# A minibinder for a BadM/Rrf2 family regulator

The target is a bacterial transcriptional regulator of the BadM/Rrf2 family, possibly a single domain of it. The binder is a helical minibinder of 63 residues.

Target sequence: MRLSLFSDYSLRVLMFAALKGESFSLSEVAEAYAISRHHLVKVVNYLAKLGYLETRRGRGGGIALGMPAEDIRIGMVVRRTEDTPFIVECFDKQHNTCPINGSCRLKGALAQAVNAFYETLDCHTLRDLVAGSAGADMRVTLLSQ

Starting binder: PSFSAEDAFFERLRELVKDGDFDEALELVRQEVDDEEGTEGYLQILNNDFDGEFDELIEYFRQ

The two are predicted to dock like this:
Amino acid sequence: MRLSLFSDYSLRVLMFAALKGESFSLSEVAEAYAISRHHLVKVVNYLAKLGYLETRRGRGGGIALGMPAEDIRIGMVVRRTEDTPFIVECFDKQHNTCPINGSCRLKGALAQAVNAFYETLDCHTLRDLVAGSAGADMRVTLLSQ
Amino acid sequence: PSFSAEDAFFERLRELVKDGDFDEALELVRQEVDDEEGTEGYLQILNNDFDGEFDELIEYFRQ
Repeated sequence: MRLSLFSDYSLRVLMFAALKGESFSLSEVAEAYAISRHHLVKVVNYLAKLGYLETRRGRGGGIALGMPAEDIRIGMVVRRTEDTPFIVECFDKQHNTCPINGSCRLKGALAQAVNAFYETLDCHTLRDLVAGSAGADMRVTLLSQ
Repeated sequence: PSFSAEDAFFERLRELVKDGDFDEALELVRQEVDDEEGTEGYLQILNNDFDGEFDELIEYFRQ
């Protein structure tokens, strides 16, 4: 199982926004993670559409967190940033061609694993990820350079 | 830094805008974004990072 690059970058930008605590530029976050602005502009645009980020025009404008970090559930961010939720054909009821779909124990086991993945992530908020001494270390690494 | 393929994309976009080739500039952006609302958001984010260079393109897009 692999998160898409889009989801990975979405989570990184959100952590940066929460650590920064004020507005920042596209170049700031791009430089902090050594990720191209070309990839990040699409990520920021989409997260702003969802309300996780806000963007302001004009002098002093930029990117900022668009809602409280404690209201941002990590599993929900991943659900909204992943393009295809189906890890196997059997989860796609419209396109499933498996002849044993109605009785397949493997399908049931995989459904449980996927649910556990998202339930585990939803036990964490963005605030939880950036809190404490881990957050202090990340703040130094990302914001001091 | 300024030598990546991604930097070349933004430099091409800036050249098109500087030359007033707004239809071609929007066509270039459409390679990255496929809806009207997303196009304006994309340009606004870049505009903040490029110190307002895309103001006229955004006005043209809104017509």

The site centres on a target helix bearing R37, H38, V41, K42, V44, N45, A48 and K49, flanked by L26 and S27 and by a strand and loop running from T55 to G62. All structures and binding outcomes here are computational estimates, and none has been measured.

Each step makes one or more swaps in the template, the best binder so far, and is compared with it.

## Around the target's central helix

Q: Step 1. Does F10→Y + D19→N + G41→L make the binder bind better?

A: No, predicted binding is far worse, and no reliable complex emerges. In the template, F10 rests on target R37 and H38, G41 grazes target N45, and D19 has no stable contact. The added hydroxyl or the bulkier leucine may fit badly, but their effects cannot be separated.

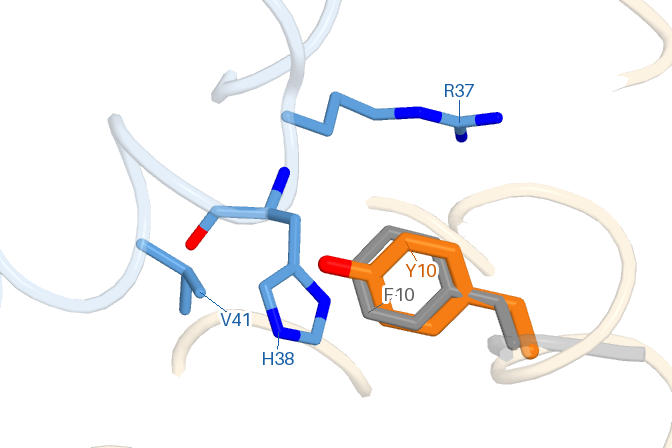
F10→Y beside target R37, H38 and V41, with the old side chain gray, the new one orange and target residues blue. These views use one predicted model apiece and draw its polar contacts as dashes; the text follows the consensus of the predictions, so the two can differ.

Q: Step 2. How does E32→D stack up against the template?

A: Ahead of it in predicted binding. Aspartate keeps the hydrogen bond and packing with target H38 and the salt bridge to K42. It also packs against K42, which binder Y42 stops doing. The shorter acid probably fits this spot more snugly. D32 is carried forward.

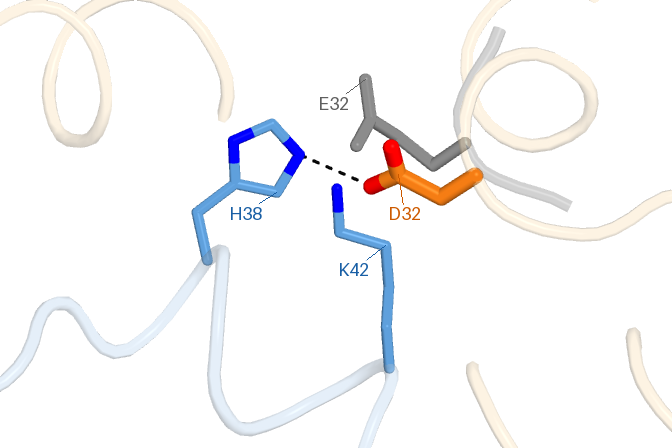
E32→D beside target H38 and K42.

Q: Step 3. How does I45→M + L46→E affect the binder?

A: It is expected to underperform badly, with no dependable placement on the target. Binder I45 normally nestles among target L26, V41, V44, N45 and T55, while binder L46 covers target V41. Burying a charge on this largely nonpolar patch is plausibly costly, though methionine may also contribute.

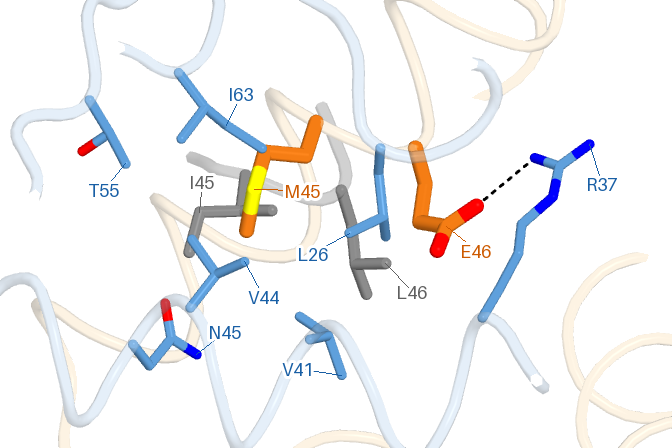
I45→M + L46→E with target residues including L26, V41, V44 and T55.

## The helix and its flanking loops

Q: Step 4. Does E40→W help the binder stick?

A: No, predicted binding stays roughly where it was. Binder E40 has no lasting contact. Tryptophan lies against target R57, but binder Q44 loses its packing there, suggesting an even trade. The template stays.

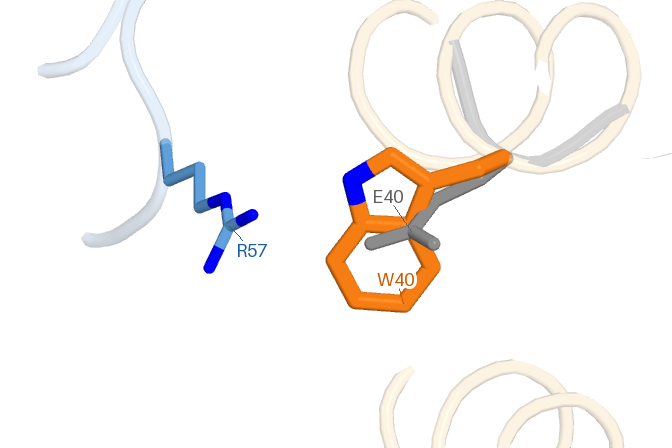
E40→W beside target R57.

Q: Step 5. Does G38→L + I45→F + D49→S give better binding?

A: No, it is predicted to bind far worse, and its position becomes uncertain. In the template, the G38 backbone hydrogen-bonds to target N45, I45 fills the nonpolar patch, and D49 bonds to target S27 and pairs with R37. Crowding or the lost charge could each be responsible.

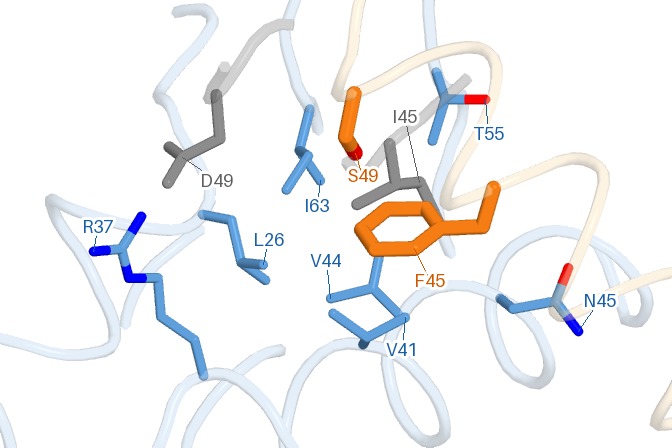
I45→F + D49→S with target residues including L26, R37, V41 and N45.

Q: Step 6. Where does D32→T + G38→S + F50→Q stand against the template?

A: Far behind in the prediction, without a convincing bound arrangement. Threonine cannot reproduce the salt bridge to target K42, and serine adds bulk where the binder backbone meets target N45. Binder F50 only brushes target R37. No single swap can be blamed.

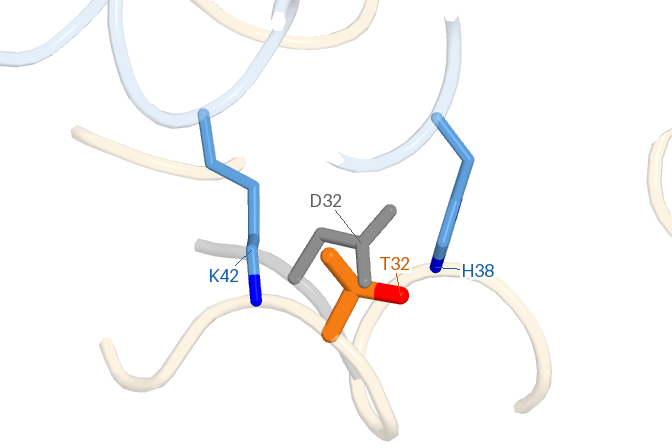
D32→T beside target H38 and K42.

Q: Step 7. What effect does G41→R + Q44→E have?

A: It is predicted to outperform the template by a wide margin. Where glycine hardly reaches the target, arginine hydrogen-bonds to the side chain and backbone of target N45 and lies across A48, K49 and T55. Binder E44 keeps the packing on target R57 and adds a salt bridge to it, and binder E40 now pairs with it too.

These gains apparently outweigh losing the binder D35 salt bridge to target K49 and the binder Y42 backbone bond to target N45. Both swaps join the template, their separate shares unresolved.

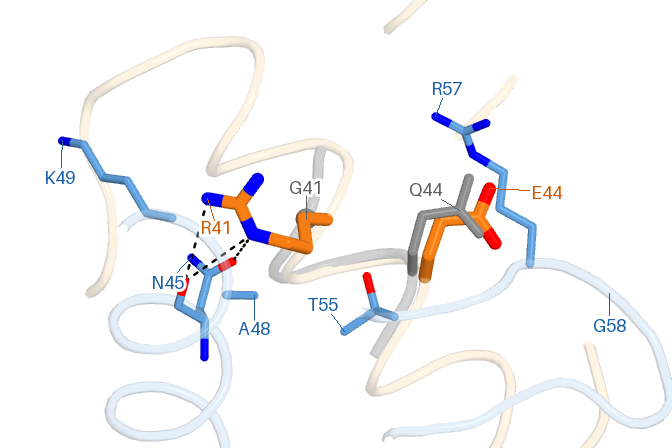
G41→R + Q44→E with target N45, A48, K49, T55, R57 and G58.

## The surface around target N45

Q: Step 8. Would I45→L make the binder hold on better?

A: No, it makes modelled binding worse. Leucine still touches target V41, V44, N45 and T55, but exchanges L26 for I63. Since the side chains are equal in size, the branching of isoleucine probably suits this surface better.

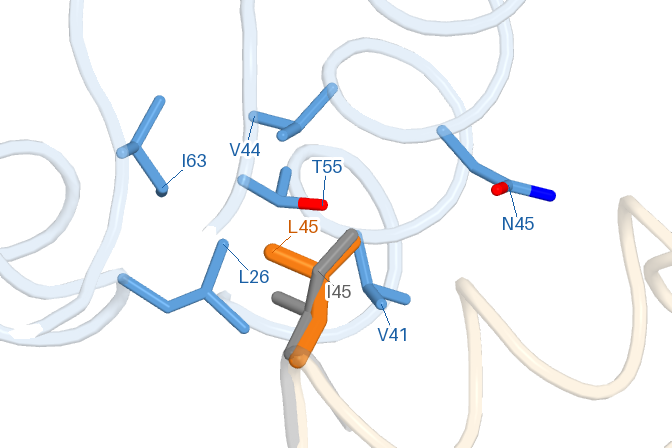
I45→L among target L26, V41, V44, N45, T55 and I63.

Q: Step 9. Does D32→K + R41→Q improve binding?

A: No, computed binding is far worse, and no trustworthy complex forms. Lysine puts a positive charge where aspartate pairs with target K42, which may cause repulsion. Glutamine also shortens the side chain that reaches target A48, K49 and T55.

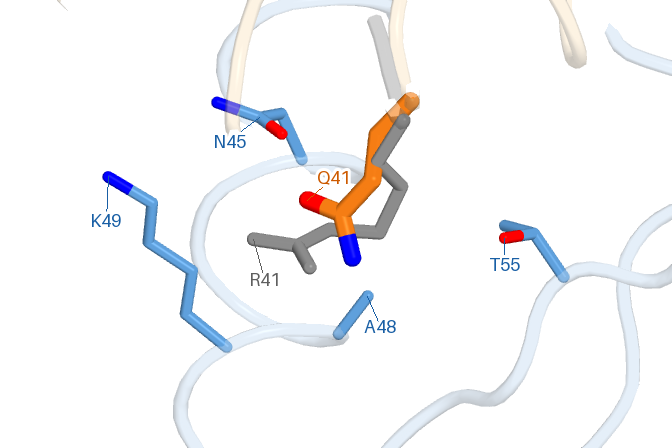
R41→Q beside target N45, A48, K49 and T55.

Q: Step 10. How does R41→Q alone compare with the template?

A: Behind it in predicted binding. Glutamine keeps the hydrogen bonds to target N45 but loses the packing on A48, K49 and T55. Binder Y42 regains its backbone bond, while binder E40 loses its salt bridge. Arginine's reach therefore seems to matter. The milder decline also suggests that D32→K does additional harm in step 9.

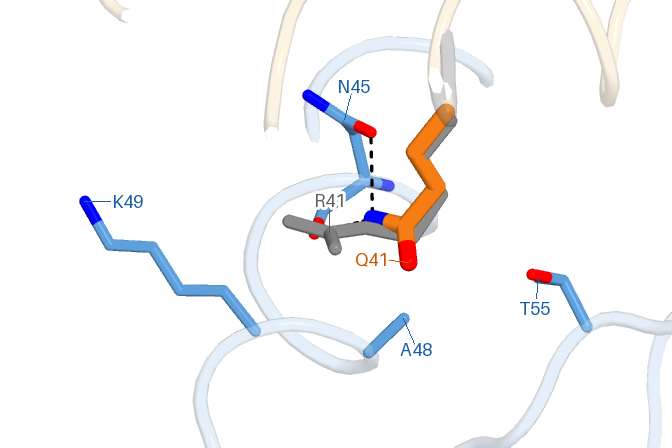
R41→Q with target N45, A48, K49 and T55.

## The side bearing target S27, R37 and H38

Q: Step 11. How does D7→Y + G38→T + D49→L affect the design?

A: It is expected to fall far short of the template. Leucine touches target L26 and R37 but gives up the S27 hydrogen bonds and R37 salt bridge. Binder T38 keeps its backbone bond, and binder position 7 goes from grazing the target to no stable contact.

Binder R41 also loses its bond to the target N45 backbone, and binder I45 leaves target L26, although binder D35 and Y42 gain contacts. The lost acid at 49 is a plausible cause, but is not isolated.

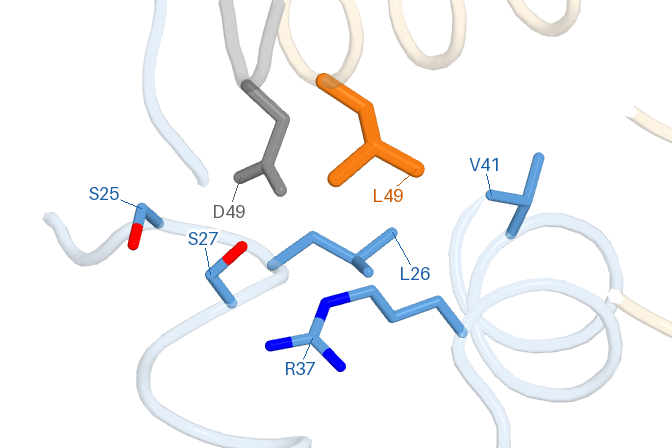
D49→L beside target S25, L26, S27, R37 and V41.

Q: Step 12. Does E6→D + D19→N make the binder stick better?

A: No, predicted binding stays about the same. The shorter D6 no longer rests on target S36 and H38, so that contact seems dispensable. Binder position 19 makes no stable contact either way. Neither swap is kept.

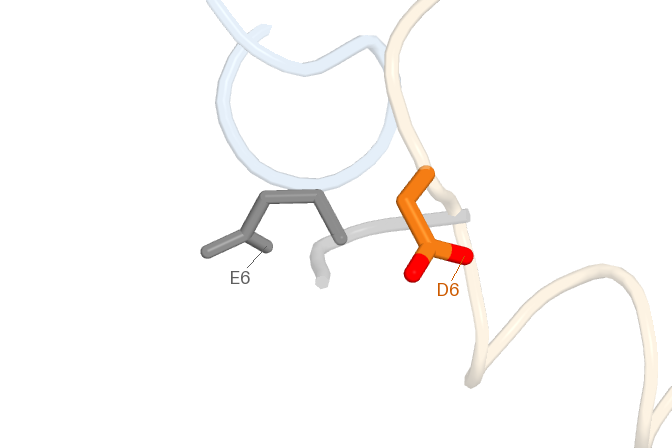
E6→D, with the old binder laid onto the new pose and no target residue near enough to draw.

Q: Step 13. Does F10→N strengthen binding?

A: No, it is predicted to bind far worse. Asparagine scarcely reaches target R37 and H38, and a regained salt bridge from binder D35 to target K49 does not compensate. A broad aromatic ring probably suits the flat groups of arginine and histidine better than a small amide does.

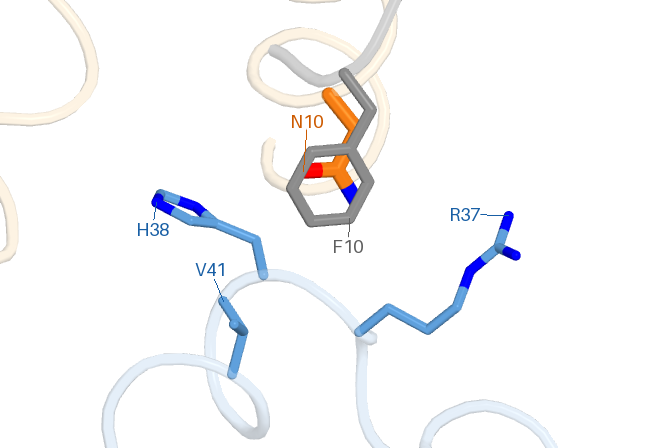
F10→N beside target R37, H38 and V41.

Q: Step 14. How does E6→Q + F50→A measure up?

A: Roughly level in the prediction, so the template stays. Glutamine keeps target S36 but loses H38, alanine gives up target R37, and binder D32 stops packing on target H38. Unlike the ring of binder F10, that of F50 appears to contribute little.

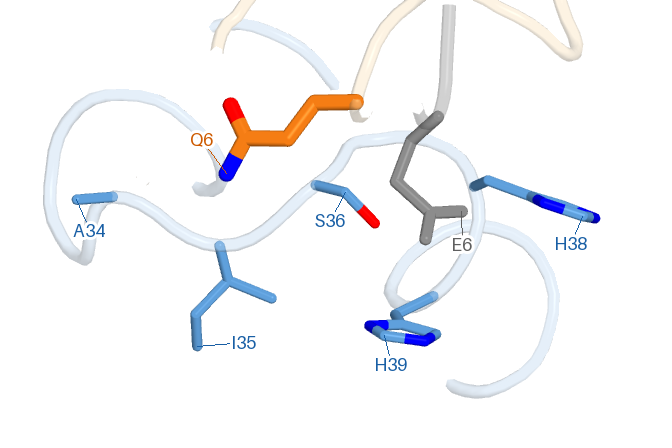
E6→Q beside target A34, I35, S36, H38 and H39.

Q: Step 15. What does T39→I + D49→E + E56→A do to the binder?

A: It is predicted to outperform the template. Glutamate keeps aspartate's contacts with target L26, S27 and R37 and adds a hydrogen bond to the L26 backbone. Binder positions 39 and 56 have no lasting contact before or after.

Binder F10 gains packing on target V41, binder D35 on target K49, and binder Y42 regains its backbone bond. Target R57 loses the salt bridge from binder E40 and packing from E44, but is relieved of the like charge of binder R62. All three swaps are carried forward.

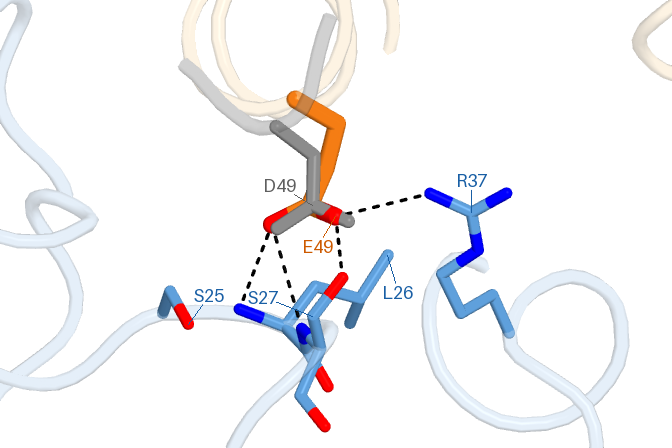
D49→E beside target S25, L26, S27 and R37.

Q: Step 16. Does E49→D help the binder stick?

A: No, it makes predicted binding worse. This isolates position 49 and favors glutamate, yet the direct contacts do not explain why, since aspartate makes the same ones. The cause may be a small shift of the binder: its D35, N47 and N48 lose contacts with target K49, R57 and G58 respectively, while its E44 packs on target R57 again and its R62 returns nearby.

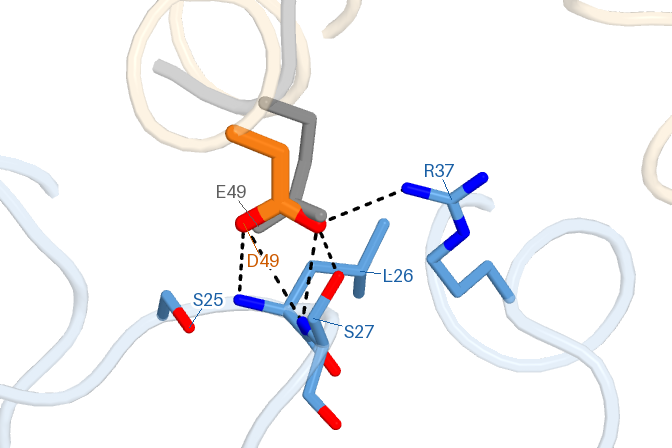
E49→D beside target S25, L26, S27 and R37.

## Between target N45 and R57

Q: Step 17. Does R41→N + E44→D give better binding?

A: No, modelled binding is worse. Asparagine hydrogen-bonds to target N45 and T55 but loses the N45 backbone bond and the packing on N45, A48 and K49. Aspartate keeps the salt bridge to target R57 and packs against it, while binder D35, N47 and N48 lose contacts. Reduced reach at binder position 41 would agree with step 10, though the swaps are not separated.

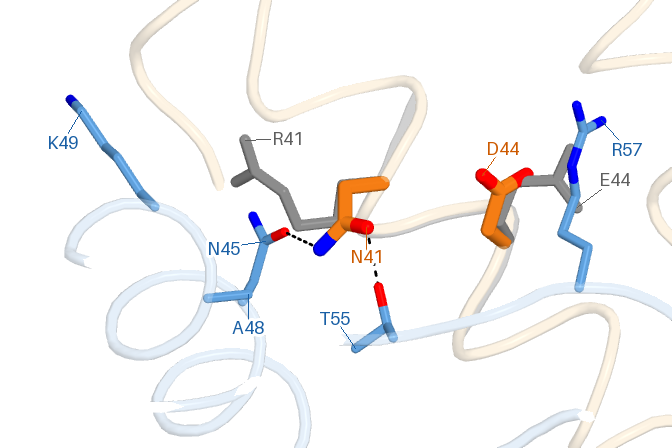
R41→N + E44→D with target N45, A48, K49, T55 and R57.

## The whole interface

The best design comes from step 15 and is predicted to bind far better than the start, with a confidently modelled interface. It carries E32→D + T39→I + G41→R + Q44→E + D49→E + E56→A.

Final binder: PSFSAEDAFFERLRELVKDGDFDEALELVRQDVDDEEGIERYLEILNNEFDGEFDALIEYFRQ

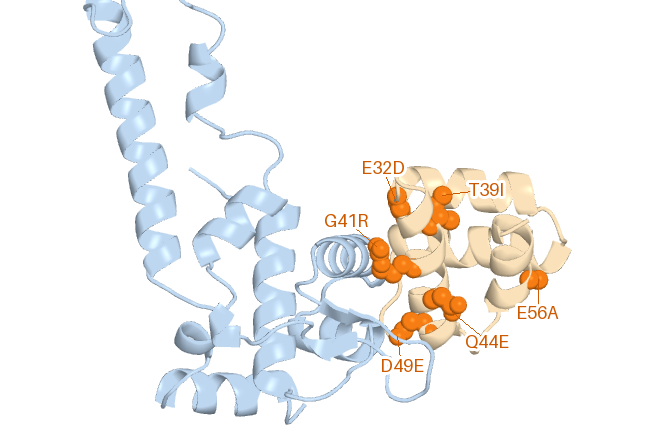
The final complex, with the target pale blue, the binder pale orange and side chains that differ from the start as orange spheres.

The predictions favor a nonpolar centre: binder F10 against target R37, H38 and V41, and isoleucine at binder position 45, beside L46, on the patch around target V41. Around it they favor charged side chains of particular lengths. These are aspartate at 32 for target H38 and K42, glutamate at 49 for target L26, S27 and R37, and arginine at 41 to span target N45, A48 and K49. Binder E44 and D55 complement target R57, and binder N48 bonds to the backbone of that loop, though their individual worth is untested.

Binder positions 6, 19, 40 and 50 tolerate some change. The predictions argue against a small polar residue at 10, a shorter side chain at 41 and leucine at 45. Removing the acid at 32 or 49, charging 46 and enlarging G38 also look risky, although those swaps appear only in combination with others.